Recognition of a Streptomyces FG-GAP repeat protein by a nanobody

The site on this Streptomyces FG-GAP repeat protein posed a problem of grip. It consisted of a short stretch of strand among loops rich in glycine and alanine, so a binder had to fit an irregular surface that mixed polar backbone with scattered charged and nonpolar side chains.

Target sequence: MYPGRTLHLESVRAGGGSSGRGGDGVINDFDKDGYGDIAIGTHKADNYTGRVCVWYGSASGPDRSARFTQATTGIADTPEADDAFGSSVSSGDINGDGYRDLAIGVDGEKLGNSPYAGGVEILYGSASGLSGKGSQWFTRSSPGVPGYPAEDDAFGGTVRLRDTDRDGKSDLYVTGNYSSVLLRGSAAGVTVQRAMTVDGDIIPGMLQ

Starting nanobody: EVQLVESGGGLVQAGGSLRLSCVASGIDDSDGQMAWYRQPPGNERDWVATIFRDAADYADSVKGRFTVSRDNAKNTLYLQMNSLEPEDTATYYCWDNGYRIWGQGTLVTVSS

This is the structural model for those sequences.
Amino acid sequence: MYPGRTLHLESVRAGGGSSGRGGDGVINDFDKDGYGDIAIGTHKADNYTGRVCVWYGSASGPDRSARFTQATTGIADTPEADDAFGSSVSSGDINGDGYRDLAIGVDGEKLGNSPYAGGVEILYGSASGLSGKGSQWFTRSSPGVPGYPAEDDAFGGTVRLRDTDRDGKSDLYVTGNYSSVLLRGSAAGVTVQRAMTVDGDIIPGMLQ
Amino acid sequence: EVQLVESGGGLVQAGGSLRLSCVASGIDDSDGQMAWYRQPPGNERDWVATIFRDAADYADSVKGRFTVSRDNAKNTLYLQMNSLEPEDTATYYCWDNGYRIWGQGTLVTVSS
């Protein structure tokens, strides 16, 4: 708030999320200015349509903010009740460019005749911070994503960005009620190449 | 009106080259993610290549033979395909991830 005061958010680490839940808020450097930025998902906002708010840090504390919803230019789909945009959030560097990126669960998303089938939105960092431009959207209907859309799958219920193969690019874990999926990070963003179904037990152990 | 239109497909001998174009109209996605997919006869649509900002990524089966690029002034995505093999026979589709639209596709047939 005041110049010279530090916000003590040390219990929330990049990619780890607050309180070990990883989905409600993250601290990372989305615009690469060397100050921590905060992204918080509020999936119950606007009749469970959901939103993600970002506060960008500076030398004098947080000094600008952005709000993202499914109505934001470049972000997928129409905001509807129960979509729960921001039901889970995680941050990491997916494309290896040094800007931290944000994965956003949308576990209430309806796909065709399958309510609560779910989806995941990816926002990429840049010198201007996070933006809907150049974002990616994944569902079970996306080519190369394992599985198929099903009622109550809630794909995107938990999202995690971790560099699982030590290539310097965060990979994306996405839970669903029927199976979980690993998608790879690449220089061009999240790729479906070598996508795989993962055991739910693996996700907790891989958060270390 | 928002659309993607592919062109440049055709019949080519194995070992030959083709360049595919995808012209985007009604959108400006110069910094966005665009991709090429292909659907071999009787098969599902497979990812081929993606471009995002200044970076590109490729499926292992085409790496070293195909090059994706774009000309932002012309709002056009390209796929240069060299050393074509019969297994490259497919309908090729342009995909814009930001606007979530497909083109109509262009058929490539590689004969032995």
């Amino acid at each position: 708030m005041y110049p010279g005061r530090t916000l003590h958010l040390e219990s929330v680490r990049a990619g780890g999320g607050s309180s070990g839940r990883g989905g409600d808020g993250v601290i990372n450097d989305f615009d690469k200015d060397g100050y921590g930025d905060i992204a918080i998902g509020t999936h119950k906002a606007d009749n469970y349509t959901g939103r993600v708010c970002v506060w960008y840090g500076s030398a004098s504390g947080p000094d600008r903010s952005a709000r993202f919803t499914q109505a934001t230019t470049g972000i997928a789909d129409t905001p509807e009740a129960d979509d729960a945009f921001g039901s889970s959030v995680s941050s990491g560097d997916i494309n290896g460019d040094g800007y931290r990126d944000l994965a956003i669960g949308v576990d209430g998303e309806k796909l065709g005749n399958s309510p609560y089938a779910g989806g995941v939105e990816i926002l990429y960092g840049s010198a201007s911070g996070l933006s809907g431009k150049g974002s990616q959207w994944f569902t079970r209907s996306s080519p190369g994503v394992p599985g198929y859309p099903a009622e109550d799958d809630a794909f995107g219920g938990t999202v995690r960005l971790r560099d699982t193969d030590r290539d310097g690019k965060s990979d994306l874990y996405v839970t669903g009620n029927y199976s979980s999926v690993l998608l790879r990070g690449s220089a061009a963003g999240v790729t479906v190449q070598r996508a795989m179904t993962v055991d739910g037990d693996i996700i907790p152990g891989m958060l270390q | 009106e928002v659309q993607l239109v592919e062109s440049g497909g055709g019949l080519v001998q194995a070992g030959g080259s083709l360049r595919l174009s995808c012209v985007a109209s009604g959108i400006d996605d110069s910094d966005g993610q665009m991709a090429w997919y292909r659907q071999p006869p009787g098969n599902e649509r497979d990812w081929v290549a993606t471009i995002f900002r200044d970076a590109a990524d490729y499926a292992d089966s085409v790496k070293g033979r195909f090059t994706v690029s774009r000309d932002n002034a012309k709002n056009t995505l390209y796929l240069q395909m060299n050393s074509l093999e019969p297994e490259d026979t497919a309908t090729y589709y342009c995909w814009d991830n930001g606007y979530r639209i497909w083109g109509q596709g262009t058929l490539v047939t590689v004969s032995s």

Residues are numbered sequentially along each chain, without an antibody numbering scheme. All structures and binding outcomes were computed, not measured.

1. The substitution R53I replaced a CDR2 arginine that formed a salt bridge with target D97 and a hydrogen bond to the backbone of target G125. The starting design was predicted to remain by far the better binder. The variant could not be placed reliably, probably because isoleucine could supply neither polar interaction.

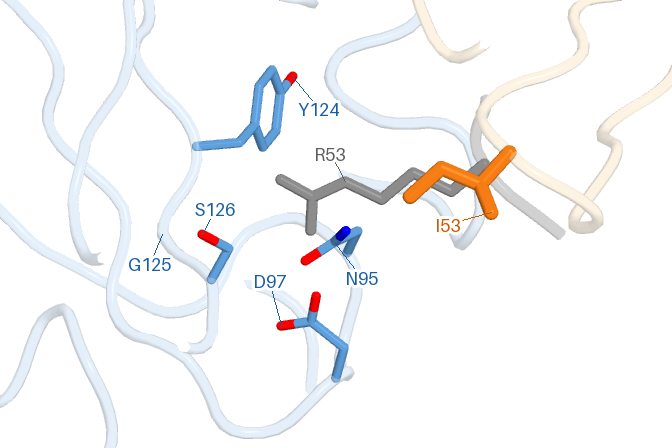
R53I laid onto the earlier pose near target D97 and G125, with the old side chain gray, the new one orange and target residues blue. These views use one predicted model apiece and draw its polar contacts as dashes; the text goes by what most predictions agree on, which may be fewer bonds.

2. F52S exchanged a CDR2 ring that rested against target Y124, G134 and A188 for serine. Relative to the starting design, predicted affinity fell sharply. No dependable binding arrangement emerged, suggesting that serine was too small to cover this patch.

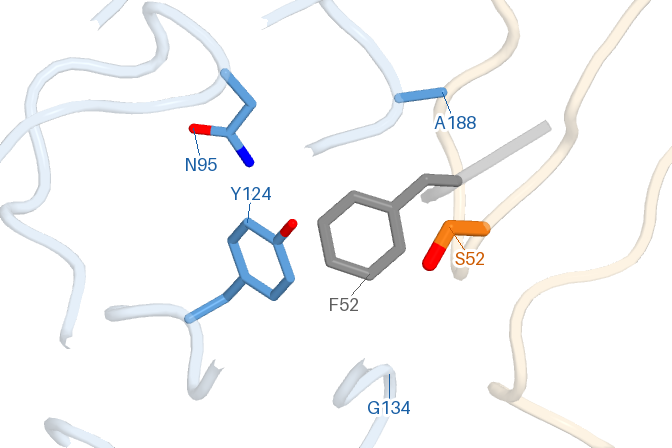
F52S beside target Y124, G134 and A188.

3. F52Y added a hydroxyl to the same ring, next to target Y124, G134 and A188. The nanobody was expected to bind less tightly than the starting design. Tyrosine kept the same partners, so the contacts did not explain the loss, although partly burying a hydroxyl may have carried a cost.

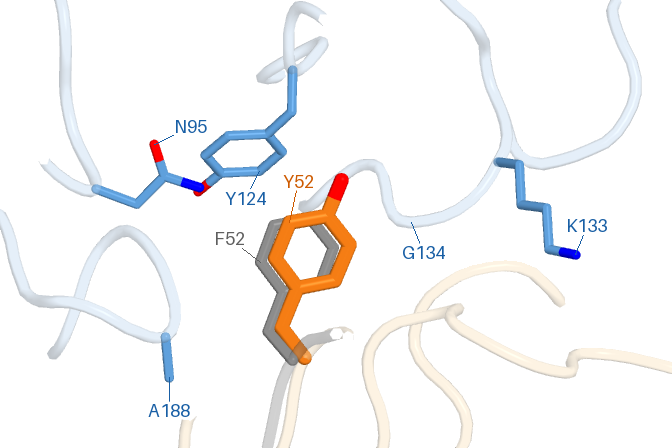
F52Y among target N95, Y124, G134 and A188.

4. D31T removed a negative charge from a CDR1 position with no lasting target contact. Next to the starting design, the variant was predicted to bind about equally well, and it was not kept. Threonine only grazed target K133, apparently too lightly to matter.

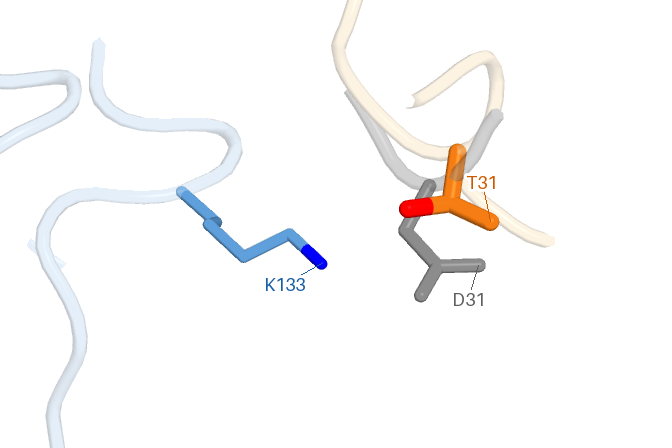
D31T near target K133.

5. F52R put a flexible cation where the ring had met target Y124, G134 and A188. The starting design remained the better predicted binder. Arginine lay against target Y124 and A188 and hydrogen-bonded to the G134 backbone. Contacts appeared elsewhere, but binder R53 lost its bond to target G125, and binder D60 its salt bridge with target R194. Those losses, or the cost of stripping water from a charge, may have outweighed the gains.

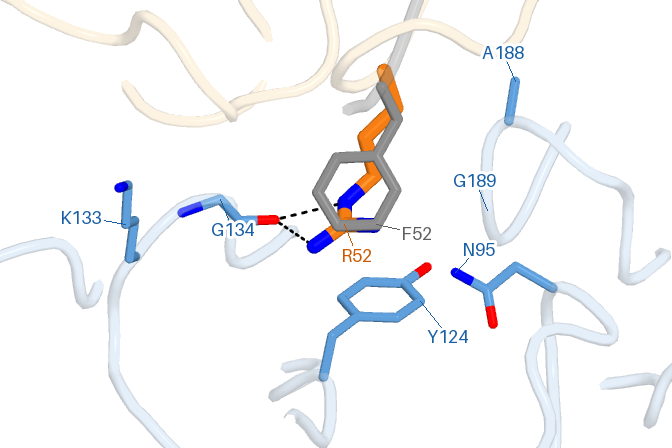
F52R beside target Y124, G134 and A188.

6. G32F placed a ring on a CDR1 glycine that had brushed target G134. Computed affinity stayed near the starting level, and glycine was retained. Phenylalanine leaned on target K133, a contact that seemed to bring little net benefit.

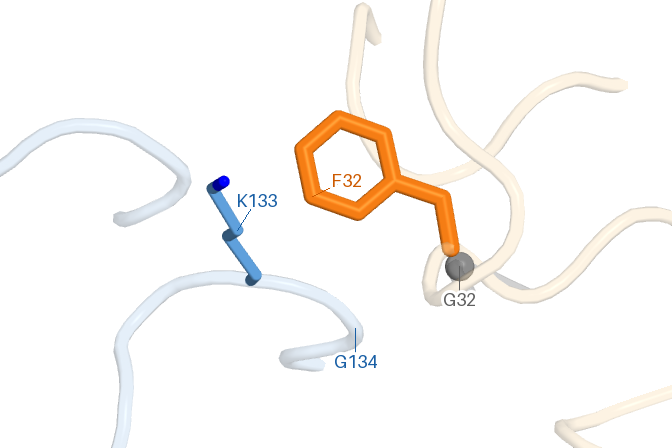
G32F near target K133 and G134.

7. R53Q/N97Y/R100E changed the arginine that bound target D97 and G125, along with two CDR3 residues. Binder N97 had touched target Q136 and hydrogen-bonded to the S135 backbone, while binder R100 lay against target A76 and W137. The variant was expected to bind much less tightly than the starting design. Its placement was uncertain. Losing the salt bridge was a plausible cause, but the three effects could not be separated.

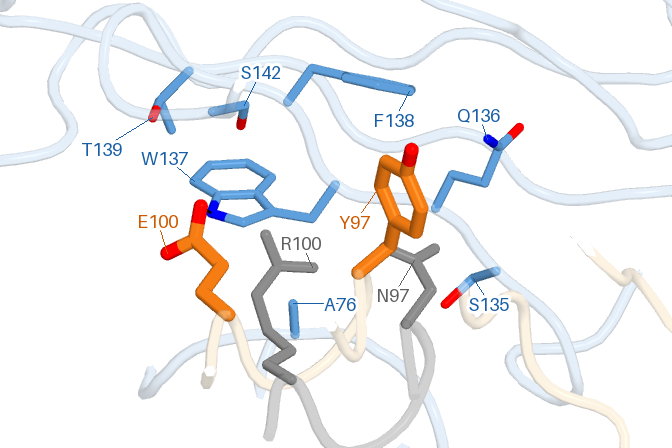
R100E and N97Y near target A76, S135, Q136 and W137.

8. A59P replaced a CDR2 alanine that just reached target Q193. Compared with the starting design, the variant was predicted to bind worse. Proline made the same faint contact. Binder Q33 and N97 gained hydrogen bonds to target backbone, while binder R53 and D60 lost their links to target G125 and R194, respectively. Proline's rigidity may have disturbed neighbouring residues.

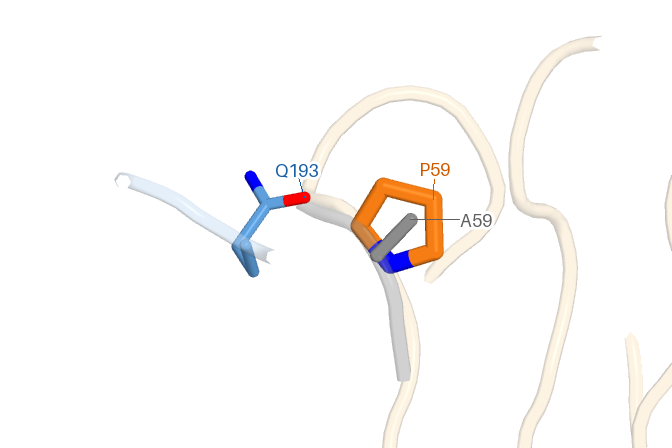
A59P near target Q193.

9. Y58F removed the hydroxyl from a CDR2 tyrosine that skimmed target Q193. In the predictions, the starting design was roughly matched, and it stayed in place. Phenylalanine remained just as peripheral, suggesting that the hydroxyl contributed little.

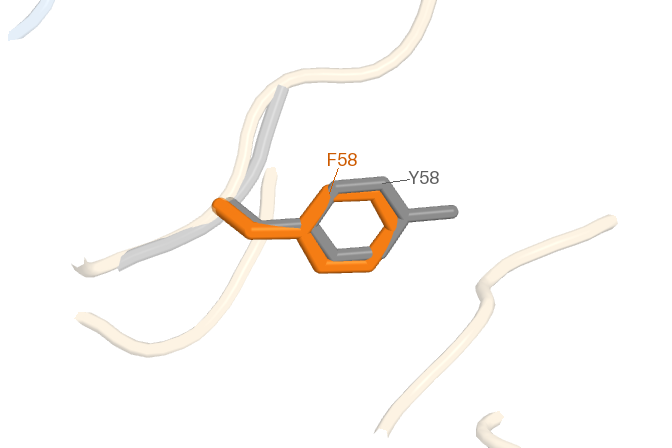
Y58F, with no target residue near enough to be drawn.

10. D31Q/F52G/N97A altered an aspartate with no steady partner, the ring against target Y124, G134 and A188, and the asparagine that engaged target S135 and Q136. Predicted affinity dropped far below that of the starting design. No reliable complex was obtained. The loss of bulk at binder position 52 recalled F52S, although the other substitutions may have contributed.

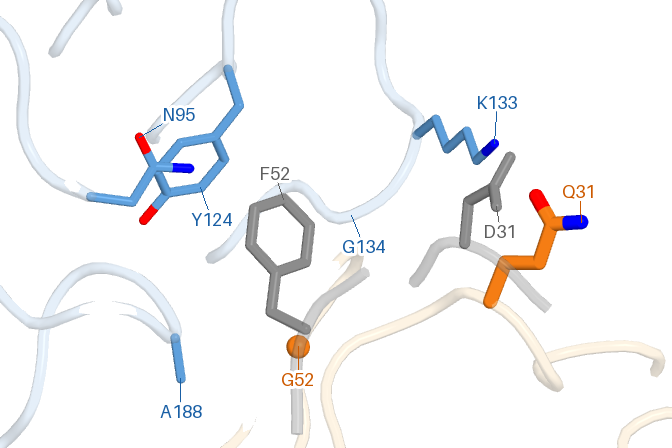
F52G and D31Q near target Y124, K133, G134 and A188.

11. Y58L put a branched aliphatic chain in place of the tyrosine that skimmed target Q193. The nanobody was expected to bind more tightly than the starting design and became the best design so far. Leucine scarcely reached target Q193 either, though binder D60 now packed against that residue. The contacts offered no clear explanation, and the effect may have been indirect.

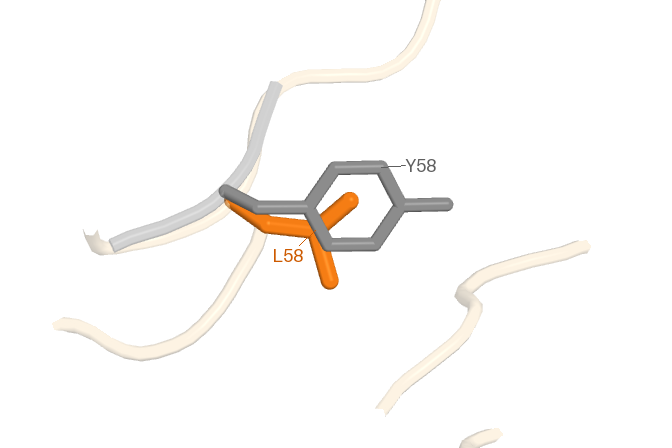
Y58L, with no target residue near enough to be drawn.

12. A55G, made in the Y58L design, removed a CDR2 methyl group that rested on target A187. The best design so far was predicted to remain much the stronger binder. The variant had no trustworthy placement, perhaps because glycine both gave up a close nonpolar contact and loosened the loop.

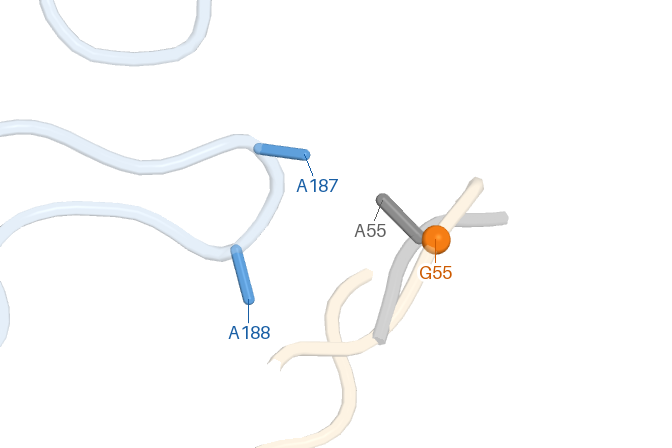
A55G laid onto the earlier pose beside target A187 and A188.

13. G98K added a long, charged side chain to a CDR3 position that lightly touched target G74 and S135. Next to the Y58L design, the variant was predicted to bind better, and it was carried forward. Lysine lay along target G74, A76 and S135 and hydrogen-bonded to the G74 and G132 backbones, probably because its length brought an amine within reach of their carbonyls. The nanobody also shifted, gaining contacts at target V190, G189 and P143 while losing others, including the bond from binder R53 to target G125.

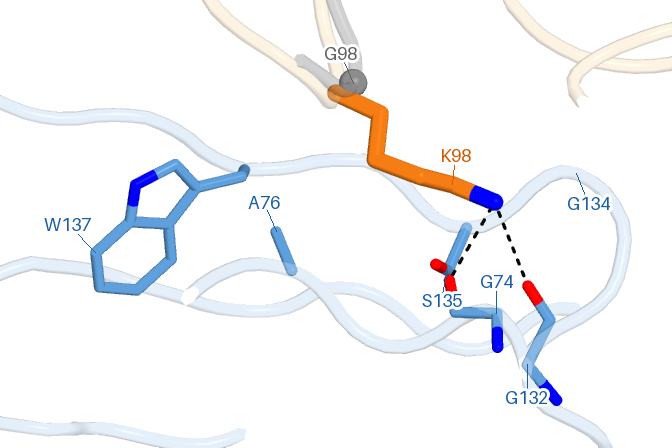
G98K near target G74, A76, G132 and S135, with the old binder laid onto the new pose.

14. F52W/L58Y/R100S enlarged the ring then touching target Y124, A188 and G189 and restored tyrosine at a position out of steady contact. It also removed an arginine that lay against target W137 and T139 and hydrogen-bonded to T139 and S141. With Y58L/G98K as the baseline, predicted affinity rose, and all three substitutions were kept. Tryptophan held the ring's partners, reached target N95 and hydrogen-bonded to the target G134 backbone. Binder Y58 stayed clear of the target, and binder S100 only brushed target W137. An indole, offering both breadth and an NH donor, plausibly suited this patch, but no variant isolated its effect.

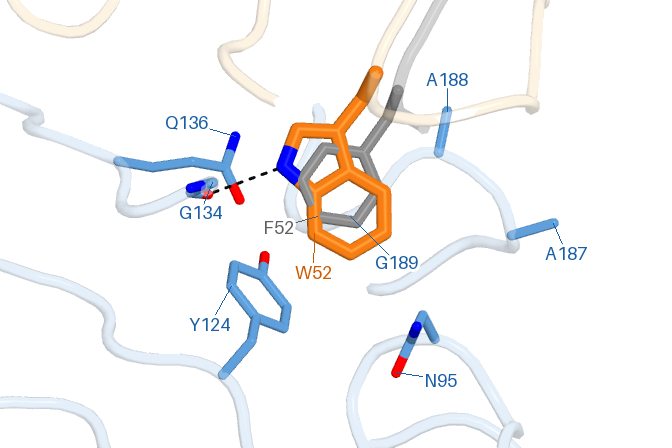
F52W among target N95, Y124, G134, A188 and G189.

15. S100M replaced the serine that brushed target W137 with a longer, nonpolar residue. The variant was expected to bind about as tightly as the best design so far and was set aside. Methionine spread over target W137, T139 and S141, suggesting that extra packing here was worth little.

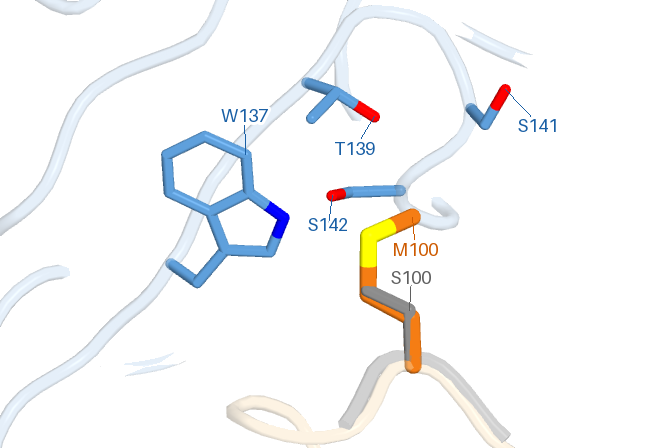
S100M beside target W137, T139 and S141.

16. R53I, now made in the design carrying W52 and K98, replaced the arginine paired with target D97. Next to that design, the variant was predicted to bind far worse. Isoleucine found no lasting partner, and binder D29 and S30 lost their hold on the target loop containing K133 and G134. The salt bridge may thus have steadied CDR1 as well.

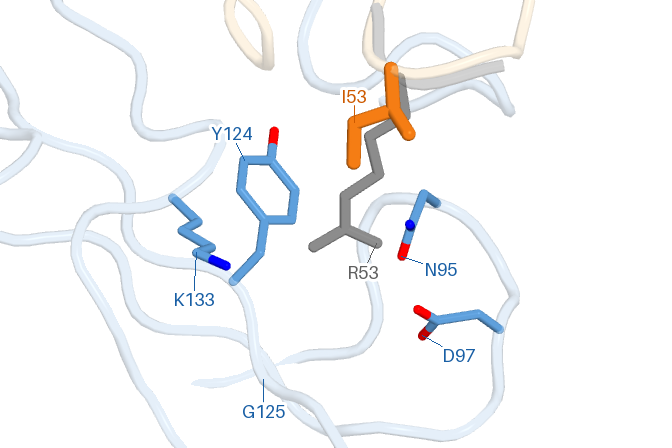
R53I near target D97, Y124 and K133.

17. K98S shortened the lysine that packed along target G74, A76 and S135 and hydrogen-bonded to S135 and the G74 and G132 backbones. The best design so far remained the better predicted binder. Serine bonded only to the target S135 backbone, and binder D29 and S30 again lost contacts. A short donor apparently could not span the gap between the target loops.

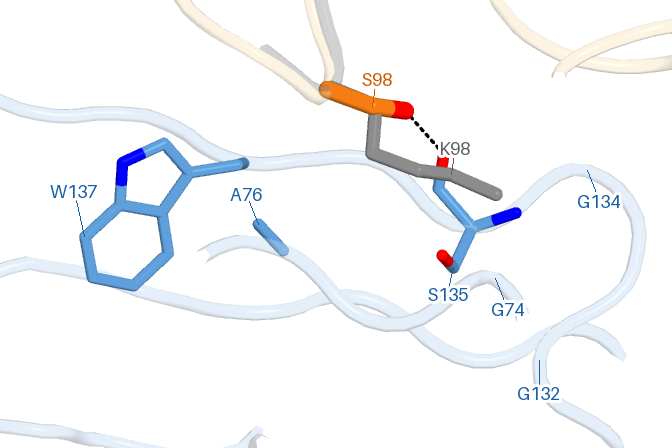
K98S near target G74, G132 and S135.

The best design overall was variant 14, which differed from the start by F52W/G98K/R100S. It was predicted to bind far better than the starting nanobody, and its interface was modelled with confidence.

Final nanobody: EVQLVESGGGLVQAGGSLRLSCVASGIDDSDGQMAWYRQPPGNERDWVATIWRDAADYADSVKGRFTVSRDNAKNTLYLQMNSLEPEDTATYYCWDNKYSIWGQGTLVTVSS

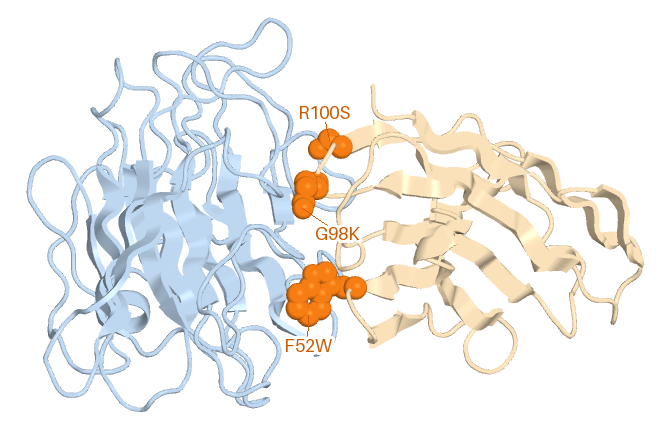
The final complex, with the target pale blue, the binder pale orange and side chains that differ from the start as orange spheres.

The predictions favored an interface carried by binder positions 52, 53, 55 and 98. Position 52 suited a large, mostly nonpolar aromatic against target Y124 and A188, either phenylalanine or tryptophan, though the latter was tested only in combination. Position 53 called for arginine opposite target D97, and position 55 for alanine's methyl against target A187. At position 98, lysine was favored, probably as a donor long enough to reach the target backbone at G74 and G132. Binder Q33 against target Q136, and binder Y37, W95 and W102 around target P143, supported the modelled interface but were never varied.

The predictions disfavored serine, tyrosine or arginine at binder position 52, loss of the arginine at 53, glycine at 55, proline at 59 and a short residue at 98. Single substitutions that added contact at 31, 32 or 100 made little difference, whereas leucine at 58 helped in one background with almost no contact. Predicted binding thus seemed to depend less on touching more of the target than on matching the shape, charge and backbone groups of its loops.